Client: The target is a NERD domain-containing protein from Nonomuraea: MDHLVIGPGGVVLVDSKRWHRNSSIRGHGGRLWIGRRPADSLVQATVFEAARVGEVLRAAGWKVPVMPVVAVHGAKLPRWGALTVSGVTMLRADRLCGWIRRHPPQLSSEQVASISTAAERVFPPYSAVE

The starting nanobody, numbered sequentially, is: QVQLQESGGGLVAAGGSLRLSCAASGNTANIYTMGWYRQAPGKERELVASITLIGTTKYADSVKGRFTISRDNAKNTVYLAMASLKPEDTAVYYCAAILWNWFTFDPLTLETVDYWGQGTQVTVSS

Folding the sequences together gives this model.
């Protein structure tokens, strides 16, 4: 399930995914792996959706980056609880809010409100993160 | 690590058609923009056409209406259908690719290209 989180640290596209608890998520050879299978289609689909969001925002006058994140439920991640491969970040779902908040502020409260309004024209309402 | 392989170049009479293909292999999942540059003898390499993962296209003014770029994302392959070819279109055509960058989307330029193909010769005879 995709949703958009818009806050002072930027625009984050979140896709929440659940895997079996015995699955491992790792990076190897420049590719994302879930268990023994490469996850190339997941990466491409995530990049596609982030790019679509970016184009919608640009058309509304906002040239802002869109950071794609997969919030992981169930599966095991490396010790840090996060992994970035090919510009897509996989991270434990319970670390998501903390991860978003660590980004340096880039957007004012007024910009966050305006971007959120523009995004509502294409997406269901989102919560902004302070 | 991405490899780009062009095909479809050759010799064609003026007014004729060719279709170029470029297949990407390797770590291709985050290729965002693919496109074609060309370089004629004694000239700088110039953008011909580009297409993004989400289907946004751009064309050089000199080829608008005659060339069509398309892309099959599942096959990581880009195509350039060239029609109404002129001797001025004679050049080496290079496939180019840019990896996705979520900070800023720059246009496909010589400075931003992450991977190049080896080039394929297109020759249009009078």
């Amino acid at each position: 399930m995709d949703h958009l989180v818009i806050g002072p640290g930027g625009v984050v596209l979140v896709d929440s995914k659940r895997w079996h608890r015995n699955s491992s998520i790792r990076g190897h050879g420049g590719r994302l792996w879930i268990g023994r299978r490469p996850a190339d289609s997941l990466v491409q689909a995530t990049v596609f959706e982030a790019a679509r969001v970016g184009e919608v925002l640009r058309a509304a006058g906002w040239k802002v980056p869109v950071m794609p994140v997969v919030a992981v439920h169930g599966a095991k991640l490396p010790r840090w609880g996060a992994l970035t491969v090919s510009g897509v970040t996989m991270l434990r779902a319970d670390r998501l809010c903390g991860w978003i908040r660590r980004h340096p502020p880039q957007l004012s409260s007024e910009q966050v409100a305006s971007i959120s309004t523009a995004a509502e024209r294409v997406f269901p309402p989102y919560s902004a993160v302070e | 690590q991405v490899q780009l392989q062009e095909s479809g170049g050759g010799l064609v009479a003026a007014g004729g058609s060719l279709r170029l293909s470029c297949a990407a292999s390797g770590n291709t999942a985050n290729i965002y923009t693919m496109g074609w540059y060309r370089q004629a003898p004694g000239k700088e390499r110039e953008l011909v056409a580009s297409i993004t993962l989400i289907g946004t296209t751009k064309y050089a003014d000199s080829v608008k209406g005659r060339f069509t770029i398309s892309r099959d994302n599942a096959k990581n392959t880009v195509y350039l259908a060239m029609a109404s070819l002129k001797p001025e279109d004679t050049a080496v055509y290079y496939c180019a690719a840019i990896l996705w960058n979520w900070f800023t989307f720059d246009p496909l330029t010589l400075e931003t290209v992450d991977y190049w193909g080896q080039g394929t010769q297109v020759t249009v005879s009078s």

Consultant: Every structure and binding outcome here comes from computation rather than measurement.

Client: The first candidate is T104I in the binder's CDR3, where threonine has no steady target contact. How does it fare?

Consultant: It ranks lower than the start, and its placement on the target becomes uncertain. The contacts don't explain why.

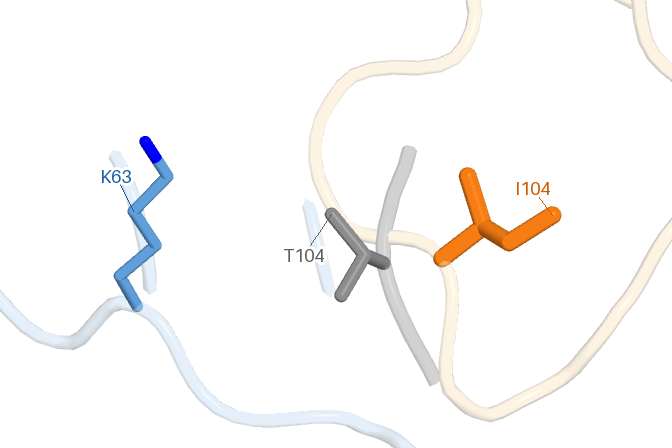
T104I near target K63, with the old side chain gray, the new one orange and target residues blue. In every panel, a dashed line is a polar contact in that particular model; the description keeps to bonds found in a majority of the models.

Client: What about N27T with L53F? In CDR1, N27 hydrogen-bonds to the backbone of target G29; in CDR2, L53 rests against target Q44, V47 and F48.

Consultant: The pair is predicted to weaken binding. T27 loses its hold, F53 keeps target V47 and F48, and binder A29 and N30 lose their contacts. Binder Y32 and T52 gain hydrogen bonds to target E55, apparently too little to offset the loosened CDR1.

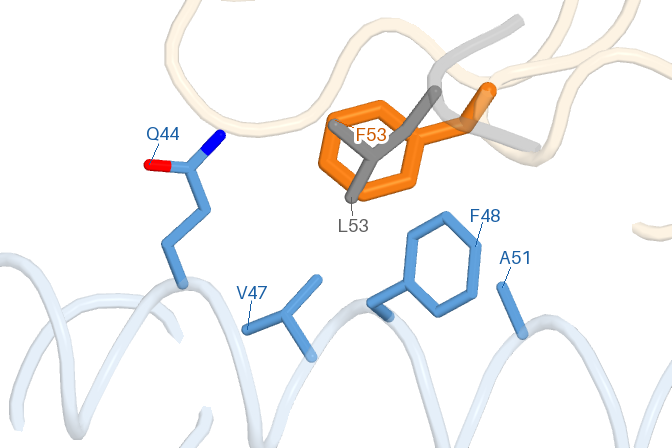
L53F with target Q44, V47, F48 and A51.

Client: And F103Y, where the CDR3 phenylalanine only grazes target P65?

Consultant: That is a predicted loss. Tyrosine makes no lasting contact, so its added hydroxyl seems to find no partner in this setting.

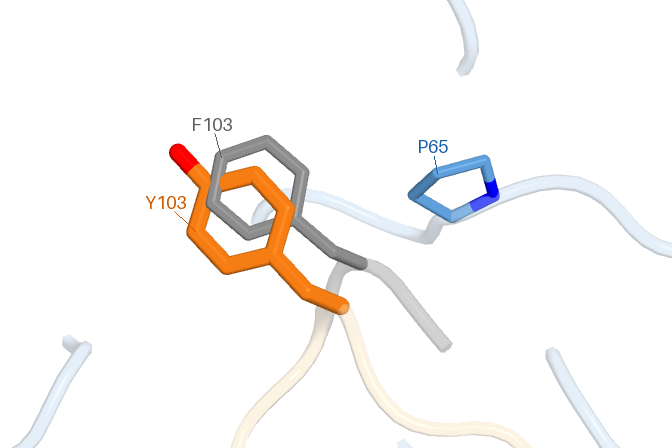
F103Y beside target P65.

Client: What if L53I replaces the leucine lying against target Q44, V47 and F48?

Consultant: It ranks higher and becomes the current lead. Isoleucine keeps target V47 and F48 but leaves Q44. Branching closer to the backbone may fit this hydrophobic helix surface better at the same size.

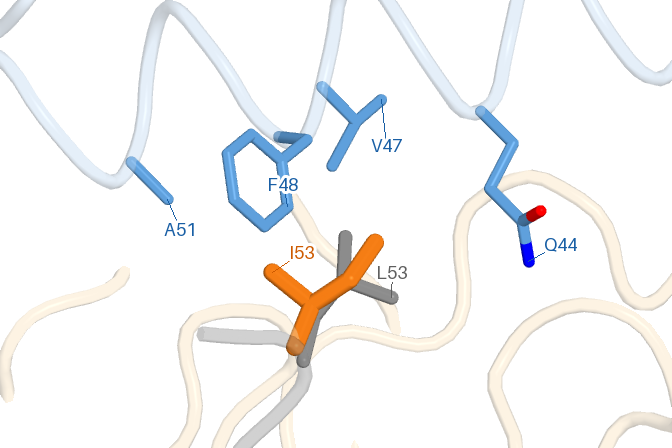
L53I with target Q44, V47, F48 and A51.

Client: In the current lead, binder F103 sits against target P65. What does F103V do?

Consultant: It is predicted to destabilize the complex. Valine scarcely reaches the proline, and binder F105 loses target K63. A short side chain probably cannot replace a flat ring against proline.

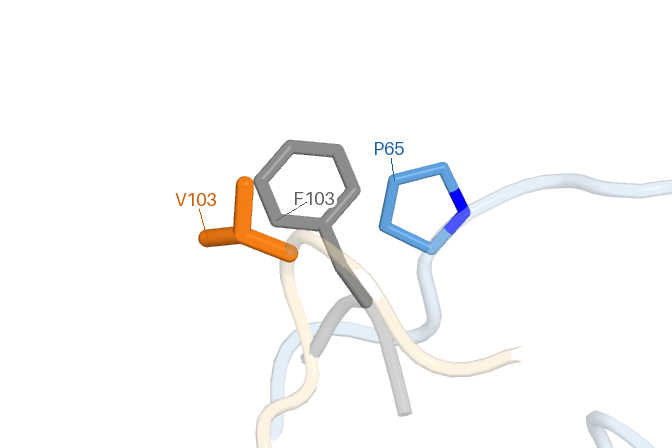
F103V beside target P65.

Client: How about I53V, at the isoleucine touching target V47 and F48?

Consultant: The predicted loss is large, with no reliable binding arrangement. Valine has the same branching but one carbon fewer, which suggests that reach matters as well as shape.

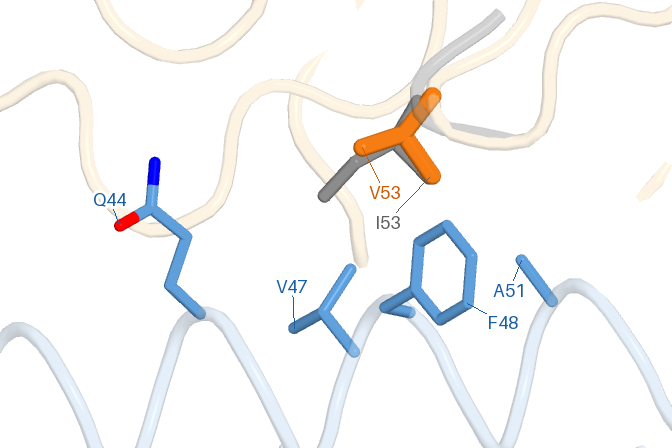
I53V with target Q44, V47, F48 and A51.

Client: Suppose I53L comes with F105Y. I53 touches target V47 and F48, while F105 in CDR3 leans on target R58 and K63.

Consultant: This candidate ranks far lower. L53 regains target Q44, but Y105 only brushes target R58 and V64. Binder W100 also loses target G87, and binder F103 loses target P65. Leucine already ranked below isoleucine, so the hydroxyl may have unsettled CDR3 without being the whole cause.

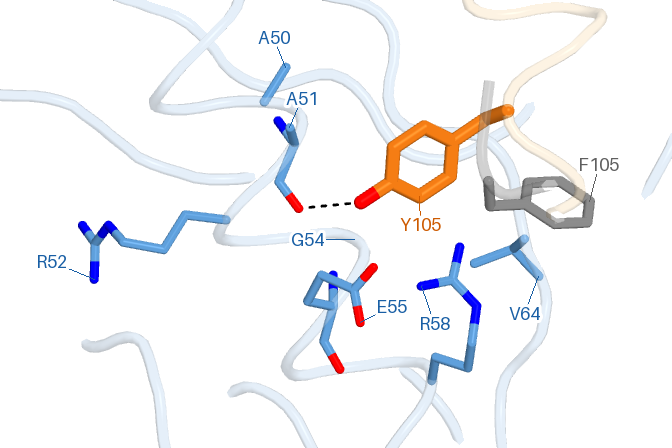
F105Y with target A50, A51, R52, G54, E55, R58 and V64.

Client: I54 in CDR2 nestles among target F48, A51, R52 and E55. What happens with I54D?

Consultant: It is predicted to weaken binding sharply, leaving no dependable placement. Although target R52 is positive, aspartate would put a negative charge beside target E55 and remove nonpolar cover from F48 and A51, both probably costly.

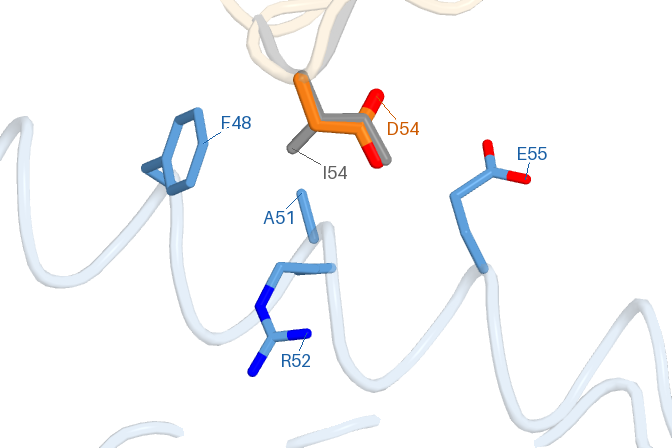
I54D laid onto the earlier design's pose, with target F48, A51, R52 and E55.

Client: And I54L, among those same target residues?

Consultant: The ranking is essentially unchanged, so I54 stays. Leucine keeps the same contacts, suggesting that nonpolar character matters more here than branching.

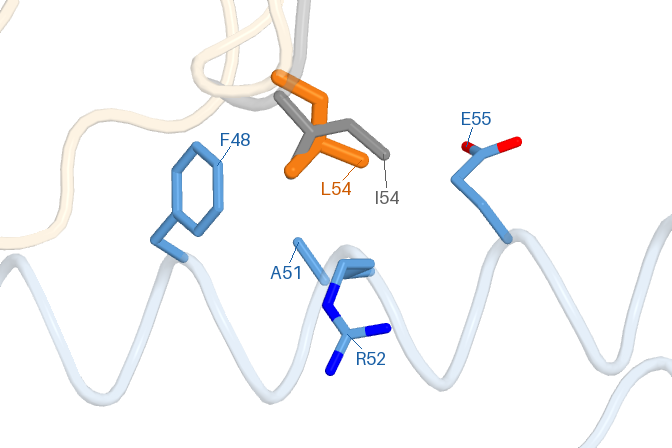
I54L with target F48, A51, R52 and E55.

Client: Consider Y32F with F103I. Y32 in CDR1 touches target A51 and hydrogen-bonds to target E55, and F103 rests on target P65.

Consultant: Together they give a large predicted loss. F32 keeps target A51 but lacks the hydroxyl to bond with E55, and I103 hardly meets target P65. Binder W100 trades target P68 and G87 for A51. Either substitution, or both, could be responsible.

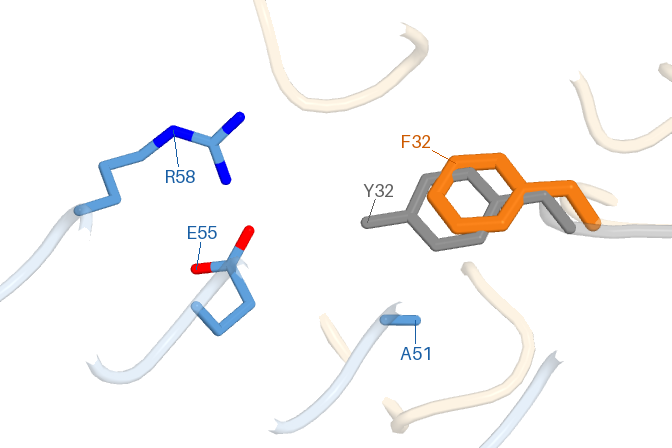
Y32F with target A51, E55 and R58.

Client: What does W102A do? That CDR3 tryptophan covers target P65 and M67.

Consultant: It is predicted to strengthen binding and joins L53I in the current lead. Alanine retains only target M67, so the contacts alone don't explain the gain. Perhaps removing the bulky ring lets the loop settle more comfortably.

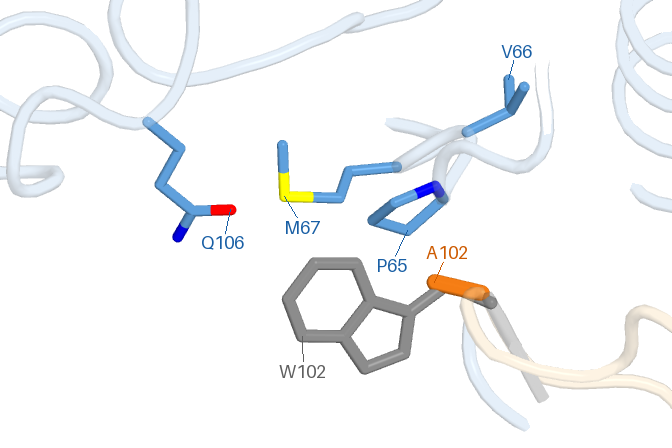
W102A with target P65, V66, M67 and Q106.

Client: Take W100F with F103Y. In CDR3, W100 contacts target V47, A50, P68 and G87, and F103 contacts target P65.

Consultant: The pair is predicted to stabilize the complex, and both substitutions enter the current lead. F100 keeps the tryptophan's partners. Y103 keeps target P65 and adds a hydrogen bond from its backbone to target R58, while binder A102 pairs backbone to backbone with target V66. Binder F105 leaves target K63, V64 and P65 and gains A50 and A51.

CDR3 appears to seat itself more snugly against the helix. F103Y alone ranked lower in the starting design, so its effect may depend on its neighbors, and neither substitution can take sole credit.

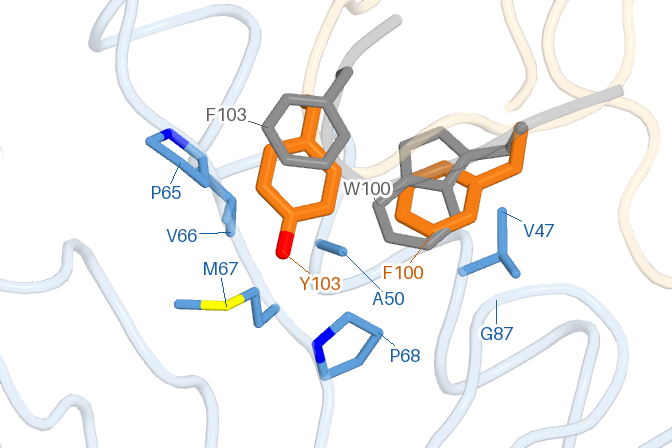
W100F and F103Y with target V47, A50, P65, V66, M67, P68 and G87.

Client: What about I54V, where isoleucine still meets target F48, A51, R52 and E55?

Consultant: Predicted binding holds about level, and the current lead keeps I54. Valine reaches the same residues, so a smaller nonpolar group seems adequate. Elsewhere, binder Y103 gains target M67 but loses its bond to R58, while binder I53 and F100 lose target V47 and G87, respectively.

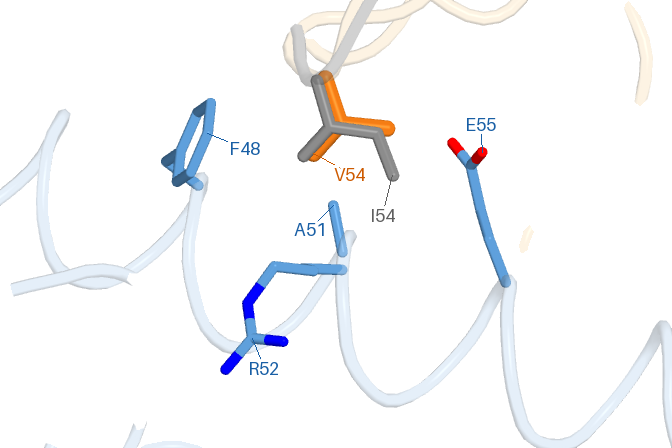
I54V with target F48, A51, R52 and E55.

Client: How does A29Y with F105M compare? A29 in CDR1 touches target D40 and V43, and F105 lies across target A50, A51, G54, R58 and V66.

Consultant: It ranks lower. Y29 adds target Q44, and M105 gains target E55 but gives up A50 and V66. Among other shifts, binder A102 loses its backbone bond to target V66. Flexible methionine may brace CDR3 less well than a ring, though the larger residue at binder position 29 could also be the cause.

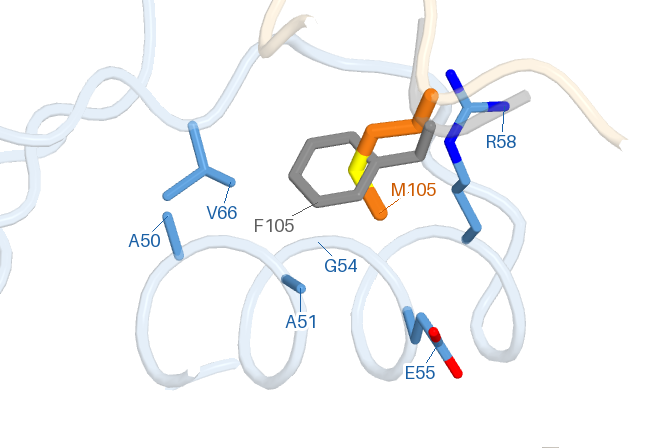
F105M with target A50, A51, G54, E55, R58 and V66.

Client: And N30M, at the CDR1 asparagine touching target S86?

Consultant: A steep predicted loss follows. Methionine keeps target S86 and adds V43, while binder F100 loses target G87. The longer side chain may crowd this corner, but these small contact changes don't account for so large a drop.

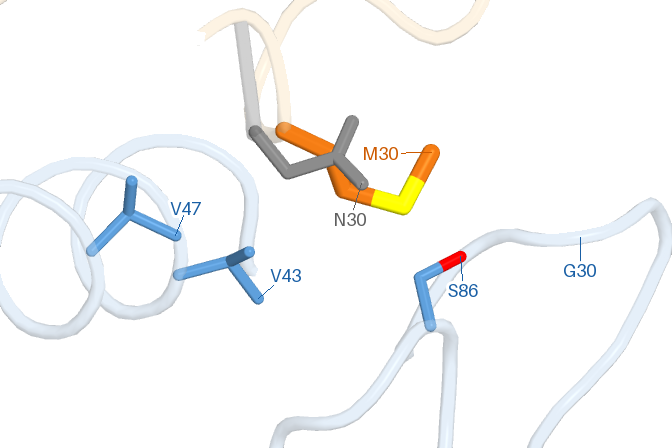
N30M with target G30, V43, V47 and S86.

Client: What about Y32T? The tyrosine lies against target A51 and E55, hydrogen-bonding to the latter.

Consultant: It is predicted to destabilize the complex severely. Threonine merely skims target V47; it has a hydroxyl but is probably too short to reach E55. Binder I53 also loses target V47, and the hydrogen bonds from binder N76 to target Q44 and binder Y103 to target R58 disappear.

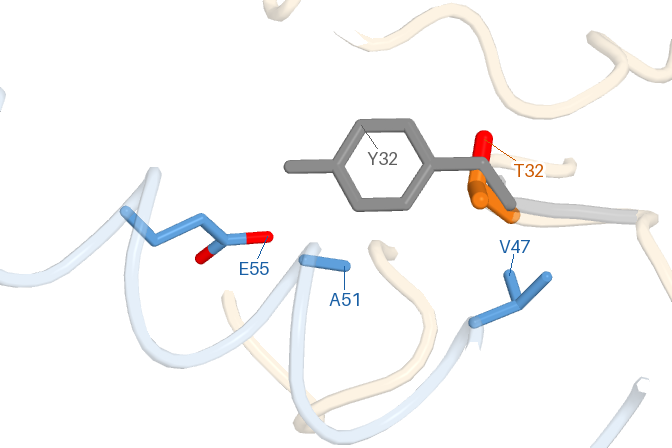
Y32T with target V47, A51 and E55.

Client: Which design ranks highest overall?

Consultant: The one carrying L53I, W100F, W102A and F103Y ranks far above the start, with a confidently predicted interface: QVQLQESGGGLVAAGGSLRLSCAASGNTANIYTMGWYRQAPGKERELVASITIIGTTKYADSVKGRFTISRDNAKNTVYLAMASLKPEDTAVYYCAAILFNAYTFDPLTLETVDYWGQGTQVTVSS

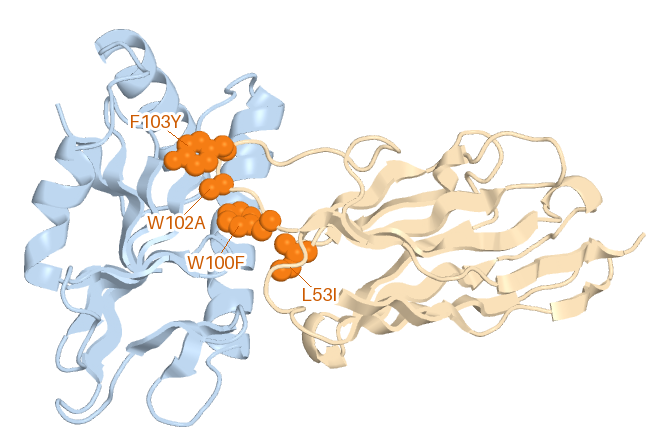
The final complex, with the target pale blue, the binder pale orange and side chains that differ from the start as orange spheres.

Client: What does this target want from a binder?

Consultant: The predictions favor nonpolar cover along the target helix around V47, F48, A50 and A51. On the binder, that means isoleucine at 53, an aliphatic residue at 54 (isoleucine, leucine or valine), and phenylalanines at 100 and 105, though those rings were only changed in pairs. Small alanine at 102 and an aromatic ring at 103 appear to suit the target's P65 to M67 stretch.

Hydrogen bonds surround this core. Binder Y32, T52 and T56 engage target E55, the binder's framework N73 and N76 engage target Q44, and binder N27 reaches the backbone of target G29. The CDR3 backbone bonds to target R58 and V66.

On the binder, the predictions favor keeping N30, Y32 and T104, and avoiding aspartate at 54, valine at 53, tryptophan at 102 and short branched side chains at 103. Fit appears to count for more than bulk or extra contact.